A binder for this site on the DUF4367 domain-containing protein from Paenibacillus had to meet two kinds of chemistry at once. The target's strands expose aromatic and aliphatic side chains that favor nonpolar cover, but among them lie acids and lysines that are costly to bury without a polar partner. All structures and binding outcomes described here were computed rather than measured.

The target sequence was: MKKYILLILLVFAASGNTCSASPQVTEKILHETQVKFKPIYLEVPKTWKVVTKTYKTQYIISYFSSDDDFILGLVEQNSDNKKIDSSKSPTASTYTLNSITYHYYPYVGEAKGGALYWIDDGVYFDMDSHKLTKDEMINLAQTI

The starting nanobody was: EVQLVESGGGLVQAGGSLRLSCVASGIDIDLYYMAWYRQPPGNERDWVATIVGDKTSYADSVKGRFTVSRDNAKNTLYLQMNSLEPEDTATYYCWDKLEKIWGQGTLVTVSS

Backbone model:
């Protein structure tokens, strides 16, 4: 327990900002904010725009191209008692790396894209994209 | 309490048009993406259309005939259905991804 606290403090101290970031659009937290962790961002090209909103106990993080085309969305919340069971979906697939299992559900029909779900370090993640492939989504998910 | 209420379904002849509405309460419809699904009699729910921000996407079976849109002032999602075919007969449902909640549905019957 204390070892993890010291590790968190070291990470916090080391996050003294060396990033020269392009402007990221961070949306104001509106209404009933109860999220107990800081929003976690994907490592994306600096030309992408990011809008962060809150809803109840969730962060809603939407990623757009420089031309304002929607690329993907990421919803984050405490995992609490959430479980991800894709075994009953015939089109779902899983990928496990470093003790994290990613559950991919392709969109039904002929639309490109899908949803990717995983739990990491007490956070439940729900990623959606109509533009990215499964592998591209998993690669982005691993940047967290 | 979050609720989605669909309306605008009915009986229409092939080639006709209908506009469905989905009125949301307890949630703003522009927070994240919303979708229309349909369930033909005796079948599974099929995806019809999605809207997020200003971007829309459609199942191939409805492309060019259906248009999803949103009126944020009325907190209402629309589905404009043109050139209806008997195969479009289904109960149509509004879906909110963020709350993972369905509306109660509105029946569309397309007669030949």
């Amino acid at each position: 327990m204390k070892k993890y606290i010291l590790l968190i403090l070291l990470v916090f101290a080391a996050s003294g900002n060396t990033c020269s970031a392009s402007p990221q659009v961070t949306e104001k937290i509106l209404h009933e904010t109860q999220v107990k962790f800081k929003p976690i961002y994907l490592e994306v090209p600096k030309t992408w725009k990011v809008v962060t909103k809150t809803y109840k106990t969730q962060y809603i993080i939407s990623y757009f191209s420089s031309d304002d085309d929607f690329i993907l969305g990421l919803v984050e919340q405490n995992s609490d008692n959430k479980k991800i069971d894709s075994s009953k979906s015939p089109t779902a697939s899983t990928y496990t790396l470093n003790s994290i299992t990613y559950h991919y559900y392709p969109y039904v029909g002929e639309a490109k894209g899908g949803a990717l779900y995983w739990i990491d370090d007490g956070v439940y993640f729900d990623m959606d994209s109509h533009k990215l492939t499964k592998d591209e989504m998993i690669n982005l998910a691993q940047t967290i | 309490e979050v609720q989605l209420v669909e309306s605008g379904g009915g009986l229409v002849q092939a080639g006709g048009s209908l506009r469905l509405s989905c009125v949301a309460s307890g949630i703003d419809i522009d927070l994240y993406y919303m979708a229309w699904y349909r369930q033909p009699p005796g079948n599974e729910r099929d995806w019809v259309a999605t809207i997020v921000g200003d971007k829309t996407s459609y199942a191939d079976s409805v492309k060019g005939r259906f248009t999803v849109s949103r009126d944020n002032a009325k907190n209402t999602l629309y589905l404009q259905m043109n050139s209806l075919e008997p195969e479009d007969t289904a109960t149509y449902y509004c879906w909110d991804k963020l709350e993972k909640i369905w509306g109660q549905g509105t029946l569309v019957t397309v007669s030949s």

Residues are numbered sequentially along each chain, without an antibody numbering scheme. In the starting model, the binder's CDR1 and CDR3 covered the target's Tyr55, Ile60 and Val75, CDR2 lay against Phe70, and two CDR3 lysines reached the acidic pair Asp126 and Asp128. Each trial was compared with the best design so far, called the working design.

The predicted effect of L31F+L98Y, the first trial, was much weaker binding. Leu31 in CDR1 and Leu98 in CDR3 had both rested on the target's Tyr55, with Leu98 also reaching Ile60 and Val75. Two added rings may have crowded this patch, but the variant had no reliable pose in which to check.

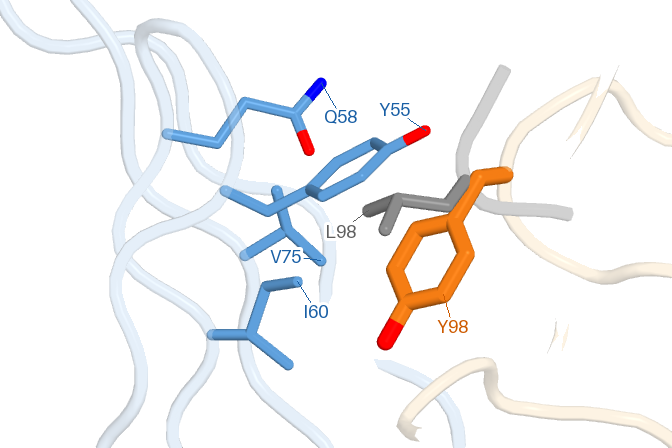
L98Y is shown near the target's Tyr55, Ile60 and Val75, with the old side chain gray, the new one orange and target residues blue. Here and below, any dashes link polar atoms that lie close in one sampled model; some don't hold up in repeat predictions, and the text doesn't count them.

With K97R+L98I introduced, the predicted verdict was a large improvement. In CDR3, Arg97 kept a salt bridge to the target's Asp126 and lay against Asp128, though the lysine's bonds to Tyr117 and Asp128 were gone. Ile98 held Tyr55 and Ile60 while releasing Val75, and the binder's Leu31 gained the target's Lys53 and Ile60. A broad guanidinium group and a branched hydrocarbon plausibly suited their acidic and nonpolar surroundings, but their contributions could not be separated. Both swaps entered the working design.

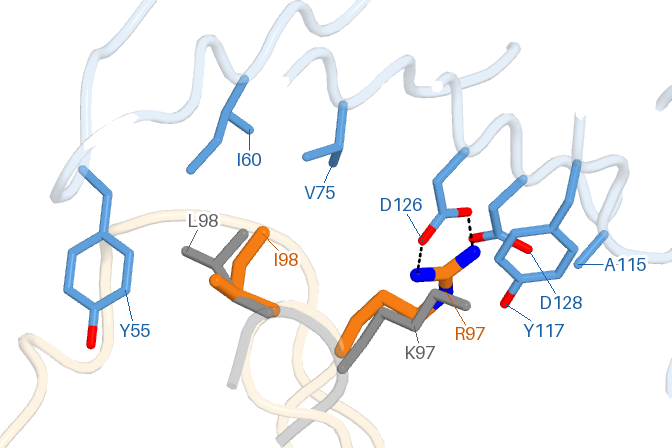
K97R+L98I is shown with the target's Tyr55, Ile60, Asp126 and Asp128.

Bearing Y32F+R97K, the binder was expected to hold the target far less strongly. Tyr32 in CDR1 had covered the target's Ile60, Phe70 and Gly73, whereas Phe32 lay on Tyr55, and the binder's Ile27 and Leu31 each lost a contact. Lys97 touched the same acids as the arginine, so the visible disruption was mainly in CDR1.

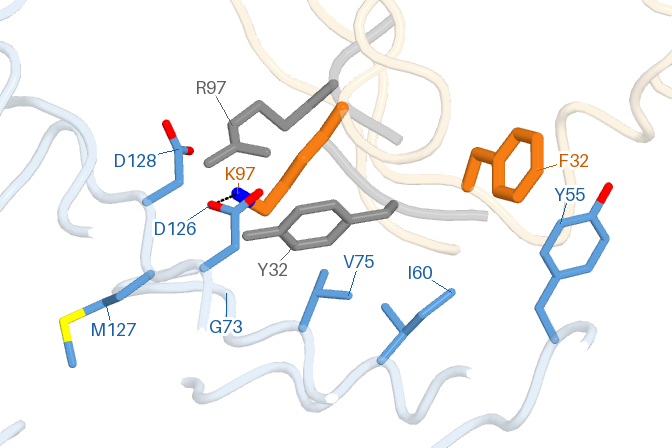
Y32F+R97K is shown with the target's Tyr55, Ile60, Gly73, Asp126 and Asp128.

In simulations of the complex, Y32R+Y33T was predicted to bind much less favorably than the working design. Besides putting a charge where Tyr32 had met a nonpolar surface, it removed the neighboring Tyr33, which had lain against the target's Asp128 and hydrogen-bonded to His130. No dependable pose emerged, leaving either explanation open.

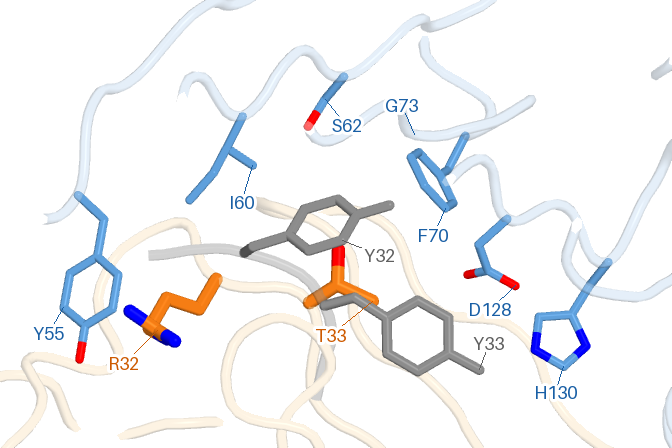
Y32R+Y33T is laid onto the earlier design's pose, near the target's Ile60, Phe70, Asp128 and His130.

Y32V+Y33F was expected to weaken binding greatly. The binder shifted, bringing Val32 onto the target's Tyr55 and Phe33 onto Phe70, away from Asp128 and His130. Lacking a hydroxyl, Phe33 could not make the tyrosine's hydrogen bond, which may have helped to position the loop.

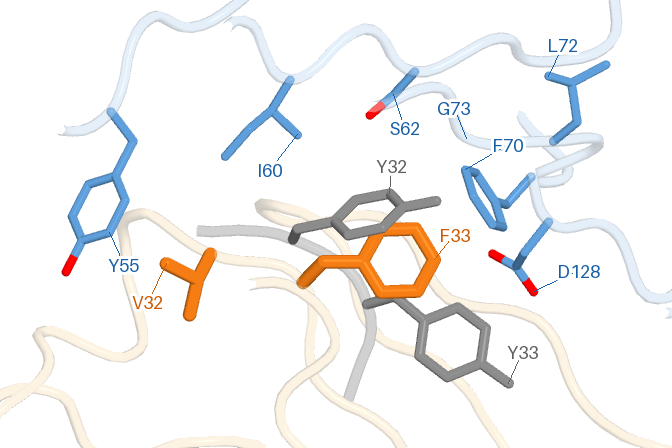
Y32V+Y33F is shown with the target's Tyr55, Ile60, Phe70 and Asp128.

For Y32G+K55G, the computed verdict was an improvement. Gly32 made no lasting contact, and Gly55 in CDR2 only grazed the target's Phe64, Asp68 and Phe70, forgoing the lysine's salt bridge to Asp69. Elsewhere, the binder's Tyr37 gained a hydrogen bond to the target's His130, Glu44 met Val108, and Thr50 met Phe70. Less bulk or greater backbone freedom may have let the nanobody settle better. The working design took on both glycines.

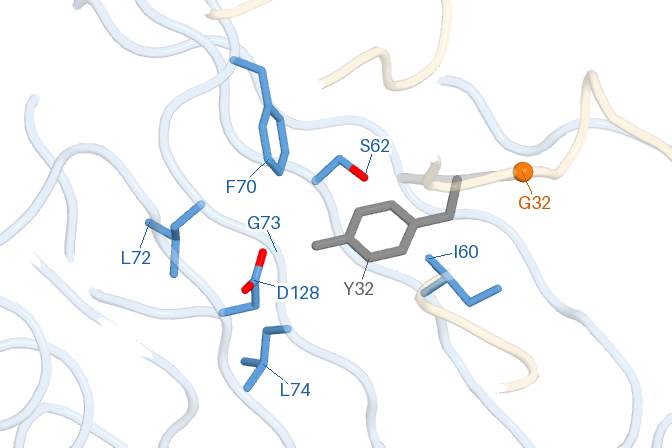
Y32G is shown with the target's Ile60, Phe70 and Gly73.

Carrying G55I+S57M in CDR2, the binder was predicted to bind far more weakly. The pose moved, Ile55 found no steady partner, and Met57 lay on the target's Phe64, whereas the serine had touched Lys131. The framework's Asp46 and Trp47 lost contacts with the target's Glu110 and Ala111, suggesting that the added bulk had unseated a distant part of the interface.

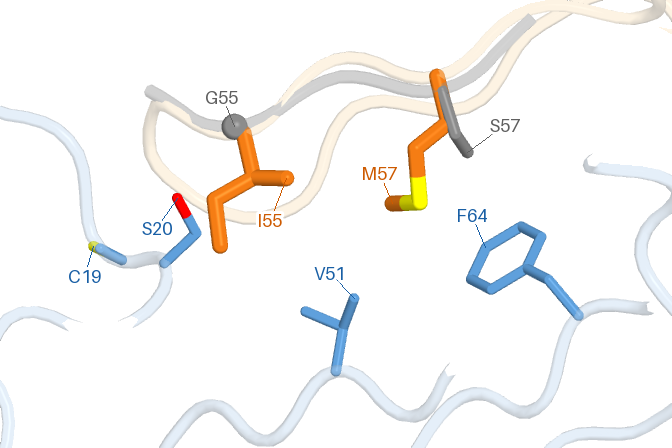
G55I+S57M is shown with the old binder laid onto the new pose, near the target's Cys19, Ser20, Val51 and Phe64.

The D30N+I98V variant was computed to bind less favorably than the working design. Asn30 in CDR1 preserved a backbone hydrogen bond to the target's Lys53 but, being neutral, lost the salt bridge to Lys28. Val98 still touched the target's Tyr55 and Ile60, with one carbon fewer to cover them. Either small sacrifice could have contributed.

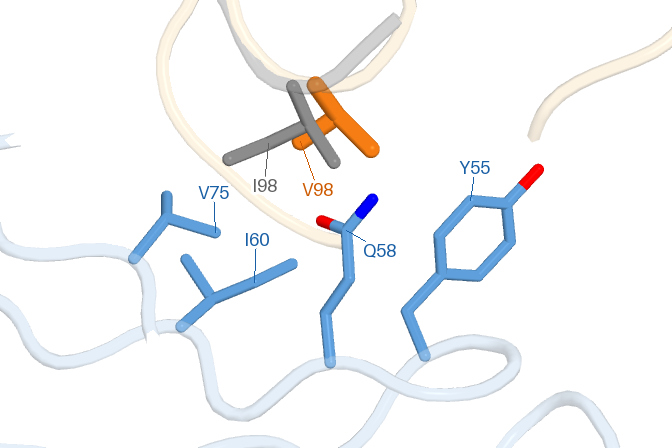
I98V is shown with the target's Tyr55, Ile60 and Val75.

The expected effect of G55L+E99R was a large loss of binding, and no trustworthy pose was obtained. Glu99 in CDR3 had hydrogen-bonded to the target's Tyr55 and paired with Lys56, which an arginine would tend to repel. Leucine also restored bulk at binder position 55, so the cause remained ambiguous.

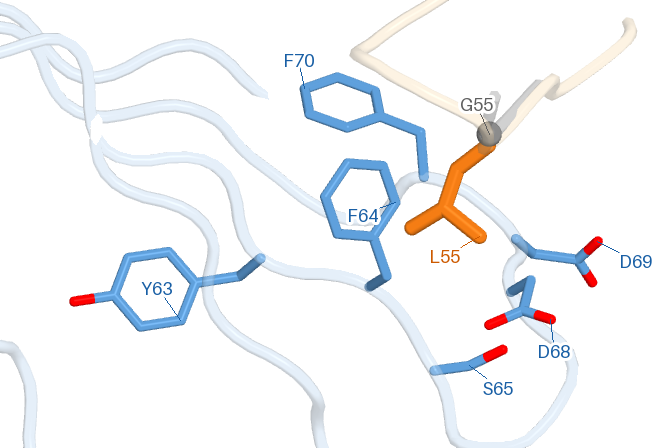
G55L is laid onto the earlier design's pose, near the target's Phe64, Asp68, Asp69 and Phe70.

Introducing D28R+I98R brought a prediction of severe impairment. Asp28 in CDR1 had only brushed the target's Leu30, and Arg28 found no stable contact. Arg98 still lay on the target's Tyr55 and Ile60, but placed a charge by a nonpolar patch. The binder's Asp30, Leu31 and Tyr33 all lost contacts, consistent with a displaced CDR1.

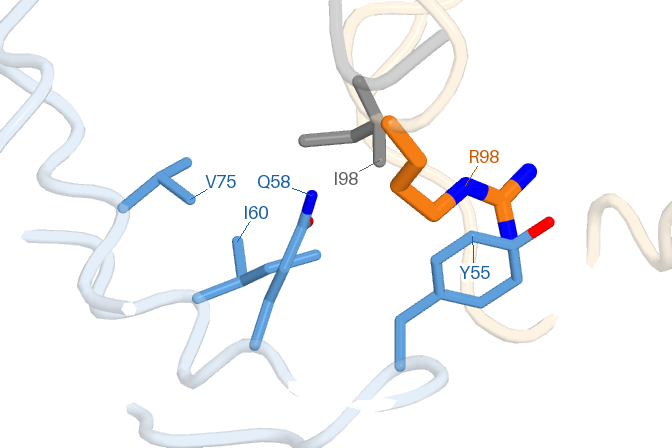
I98R is shown with the target's Tyr55, Gln58, Ile60 and Val75.

With Y33N+K100V, the modelled binder held the target much less strongly. In the working design, Tyr33 now covered the target's Phe70 and Gly73 and hydrogen-bonded to Asp128, whereas the shorter Asn33 scarcely reached Phe70. Val100 in CDR3 could not replace the lysine's salt bridge to the target's Asp126. Both swaps thus withdrew partners from the acidic pair.

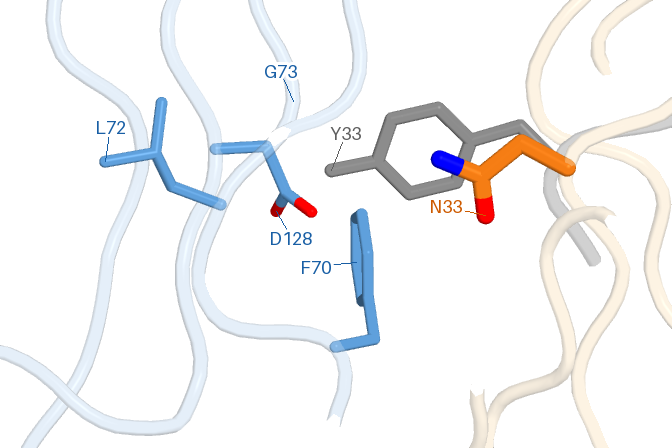
Y33N is shown with the target's Phe70, Gly73 and Asp128.

Simulated with the target, Y33K+V52M was predicted to bind far less favorably. Lys33 touched the target's Phe70, paired with Asp128 and hydrogen-bonded to His130, while Met52 in CDR2 kept the valine's contacts with Phe64 and Phe70. However, the binder's Thr56 lost its backbone hydrogen bond to Phe70, and Tyr37 and Glu44 lost their partners. The new salt bridge apparently could not offset a poorer overall fit.

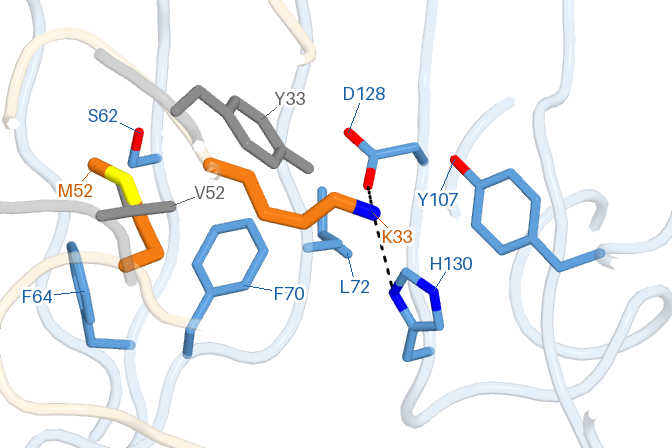
Y33K+V52M is shown with the target's Phe64, Phe70, Asp128 and His130.

The expected effect of Y33V+S57K was much weaker binding. Valine offered neither the ring nor the hydroxyl of Tyr33, and Lys57 put a positive charge where serine had touched the target's Lys131. Without a credible pose, both explanations remained conjectural.

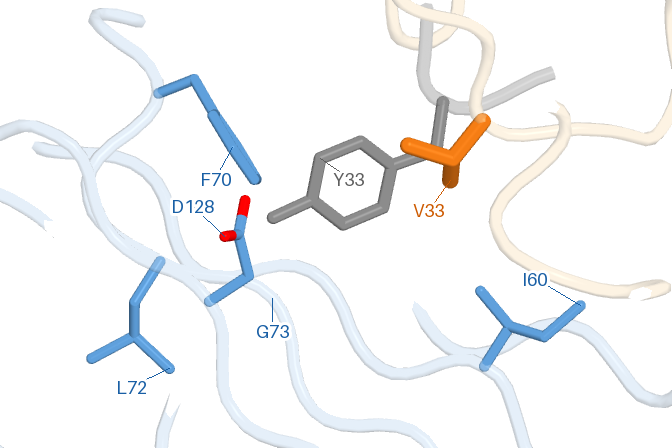
Y33V is shown with the target's Ile60, Phe70, Gly73 and Asp128.

The predicted verdict on I29T+L31F in CDR1 was an improvement. Neither residue at position 29 touched the target steadily. Leu31 had rested on the target's Tyr55, whereas Phe31 lay against Lys53 and Ile60, where a flat ring could cover the lysine's hydrocarbon stem and the isoleucine together. Since L31F had fared badly alongside L98Y, its value probably depended on its neighbors, although Thr29 may also have helped. The pair joined the working design.

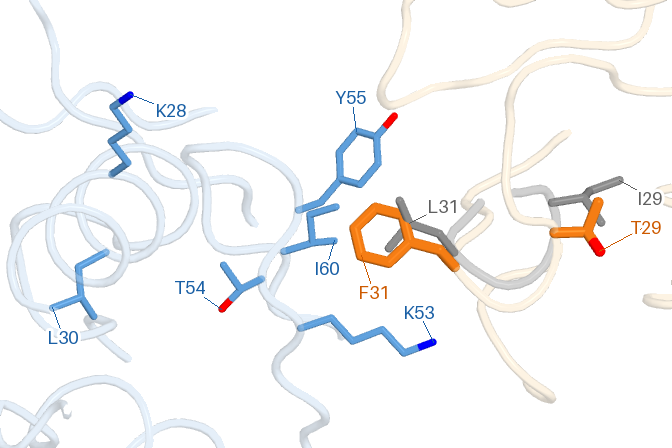
I29T+L31F is shown with the target's Lys53, Tyr55 and Ile60.

Bearing G55K+R97K, the binder was computed to bind much less strongly. Lys97 reproduced the arginine's salt bridges to the target's Asp126 and Asp128. Lys55 touched Phe64 and Asp68 without recovering its original salt bridge, while the binder's Thr56 lost its backbone bond to Phe70 and Ser57 left Lys131. This suggested a disturbed CDR2, without excluding a cost at position 97.

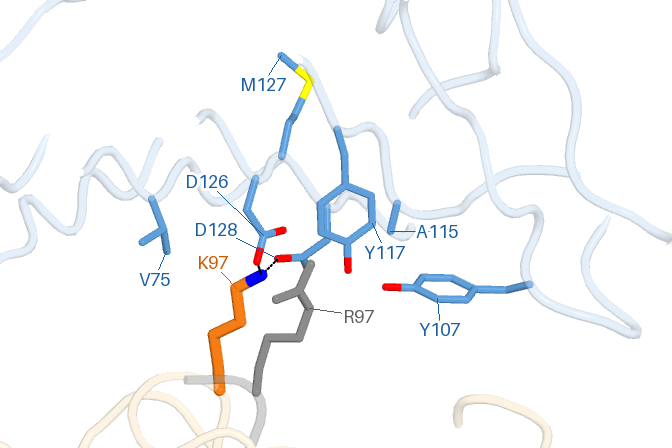
R97K is shown with the target's Tyr117, Asp126 and Asp128.

The best design overall combined I29T+L31F+Y32G+K55G+K97R+L98I. It had a confidently modelled interface and was predicted to bind far better than the starting nanobody.

Its sequence was: EVQLVESGGGLVQAGGSLRLSCVASGIDTDFGYMAWYRQPPGNERDWVATIVGDGTSYADSVKGRFTVSRDNAKNTLYLQMNSLEPEDTATYYCWDRIEKIWGQGTLVTVSS

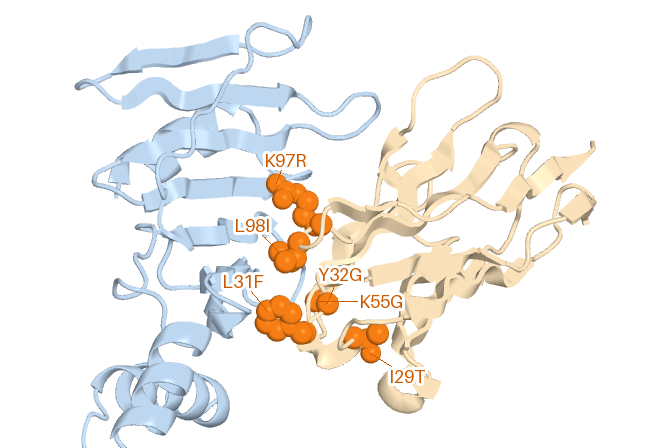
The whole final complex is shown with the target pale blue, the binder pale orange and side chains that differ from the start as orange spheres.

Because the swaps came in pairs, the preferences of single positions remained inferences. The predictions favored nonpolar cover for the target's Ile60 and its neighbors, supplied by Phe31 and Ile98, and complementary charges nearby: Arg97 and Lys100 for the target's Asp126 and Asp128, and Glu99 for its Lys56. At position 33 they favored tyrosine, whose ring covered the target's Phe70 while it hydrogen-bonded to Asp128; every variant replacing it fared far worse.

They also favored glycine at binder positions 32 and 55 and a compact CDR2, with Val52 on the target's Phe64 and Phe70, Thr56 bonded to the Phe70 backbone, and a small Ser57. The framework's Tyr37, Glu44, Asp46, Trp47 and Ser61 extended the interface to the target's His130 and its loop from Val108 to Ala111. On these predictions, the changes to avoid were bulk at positions 55 and 57, an aromatic, charged or smaller residue at 98, lysine in place of Arg97, and removal or reversal of the CDR3 charges.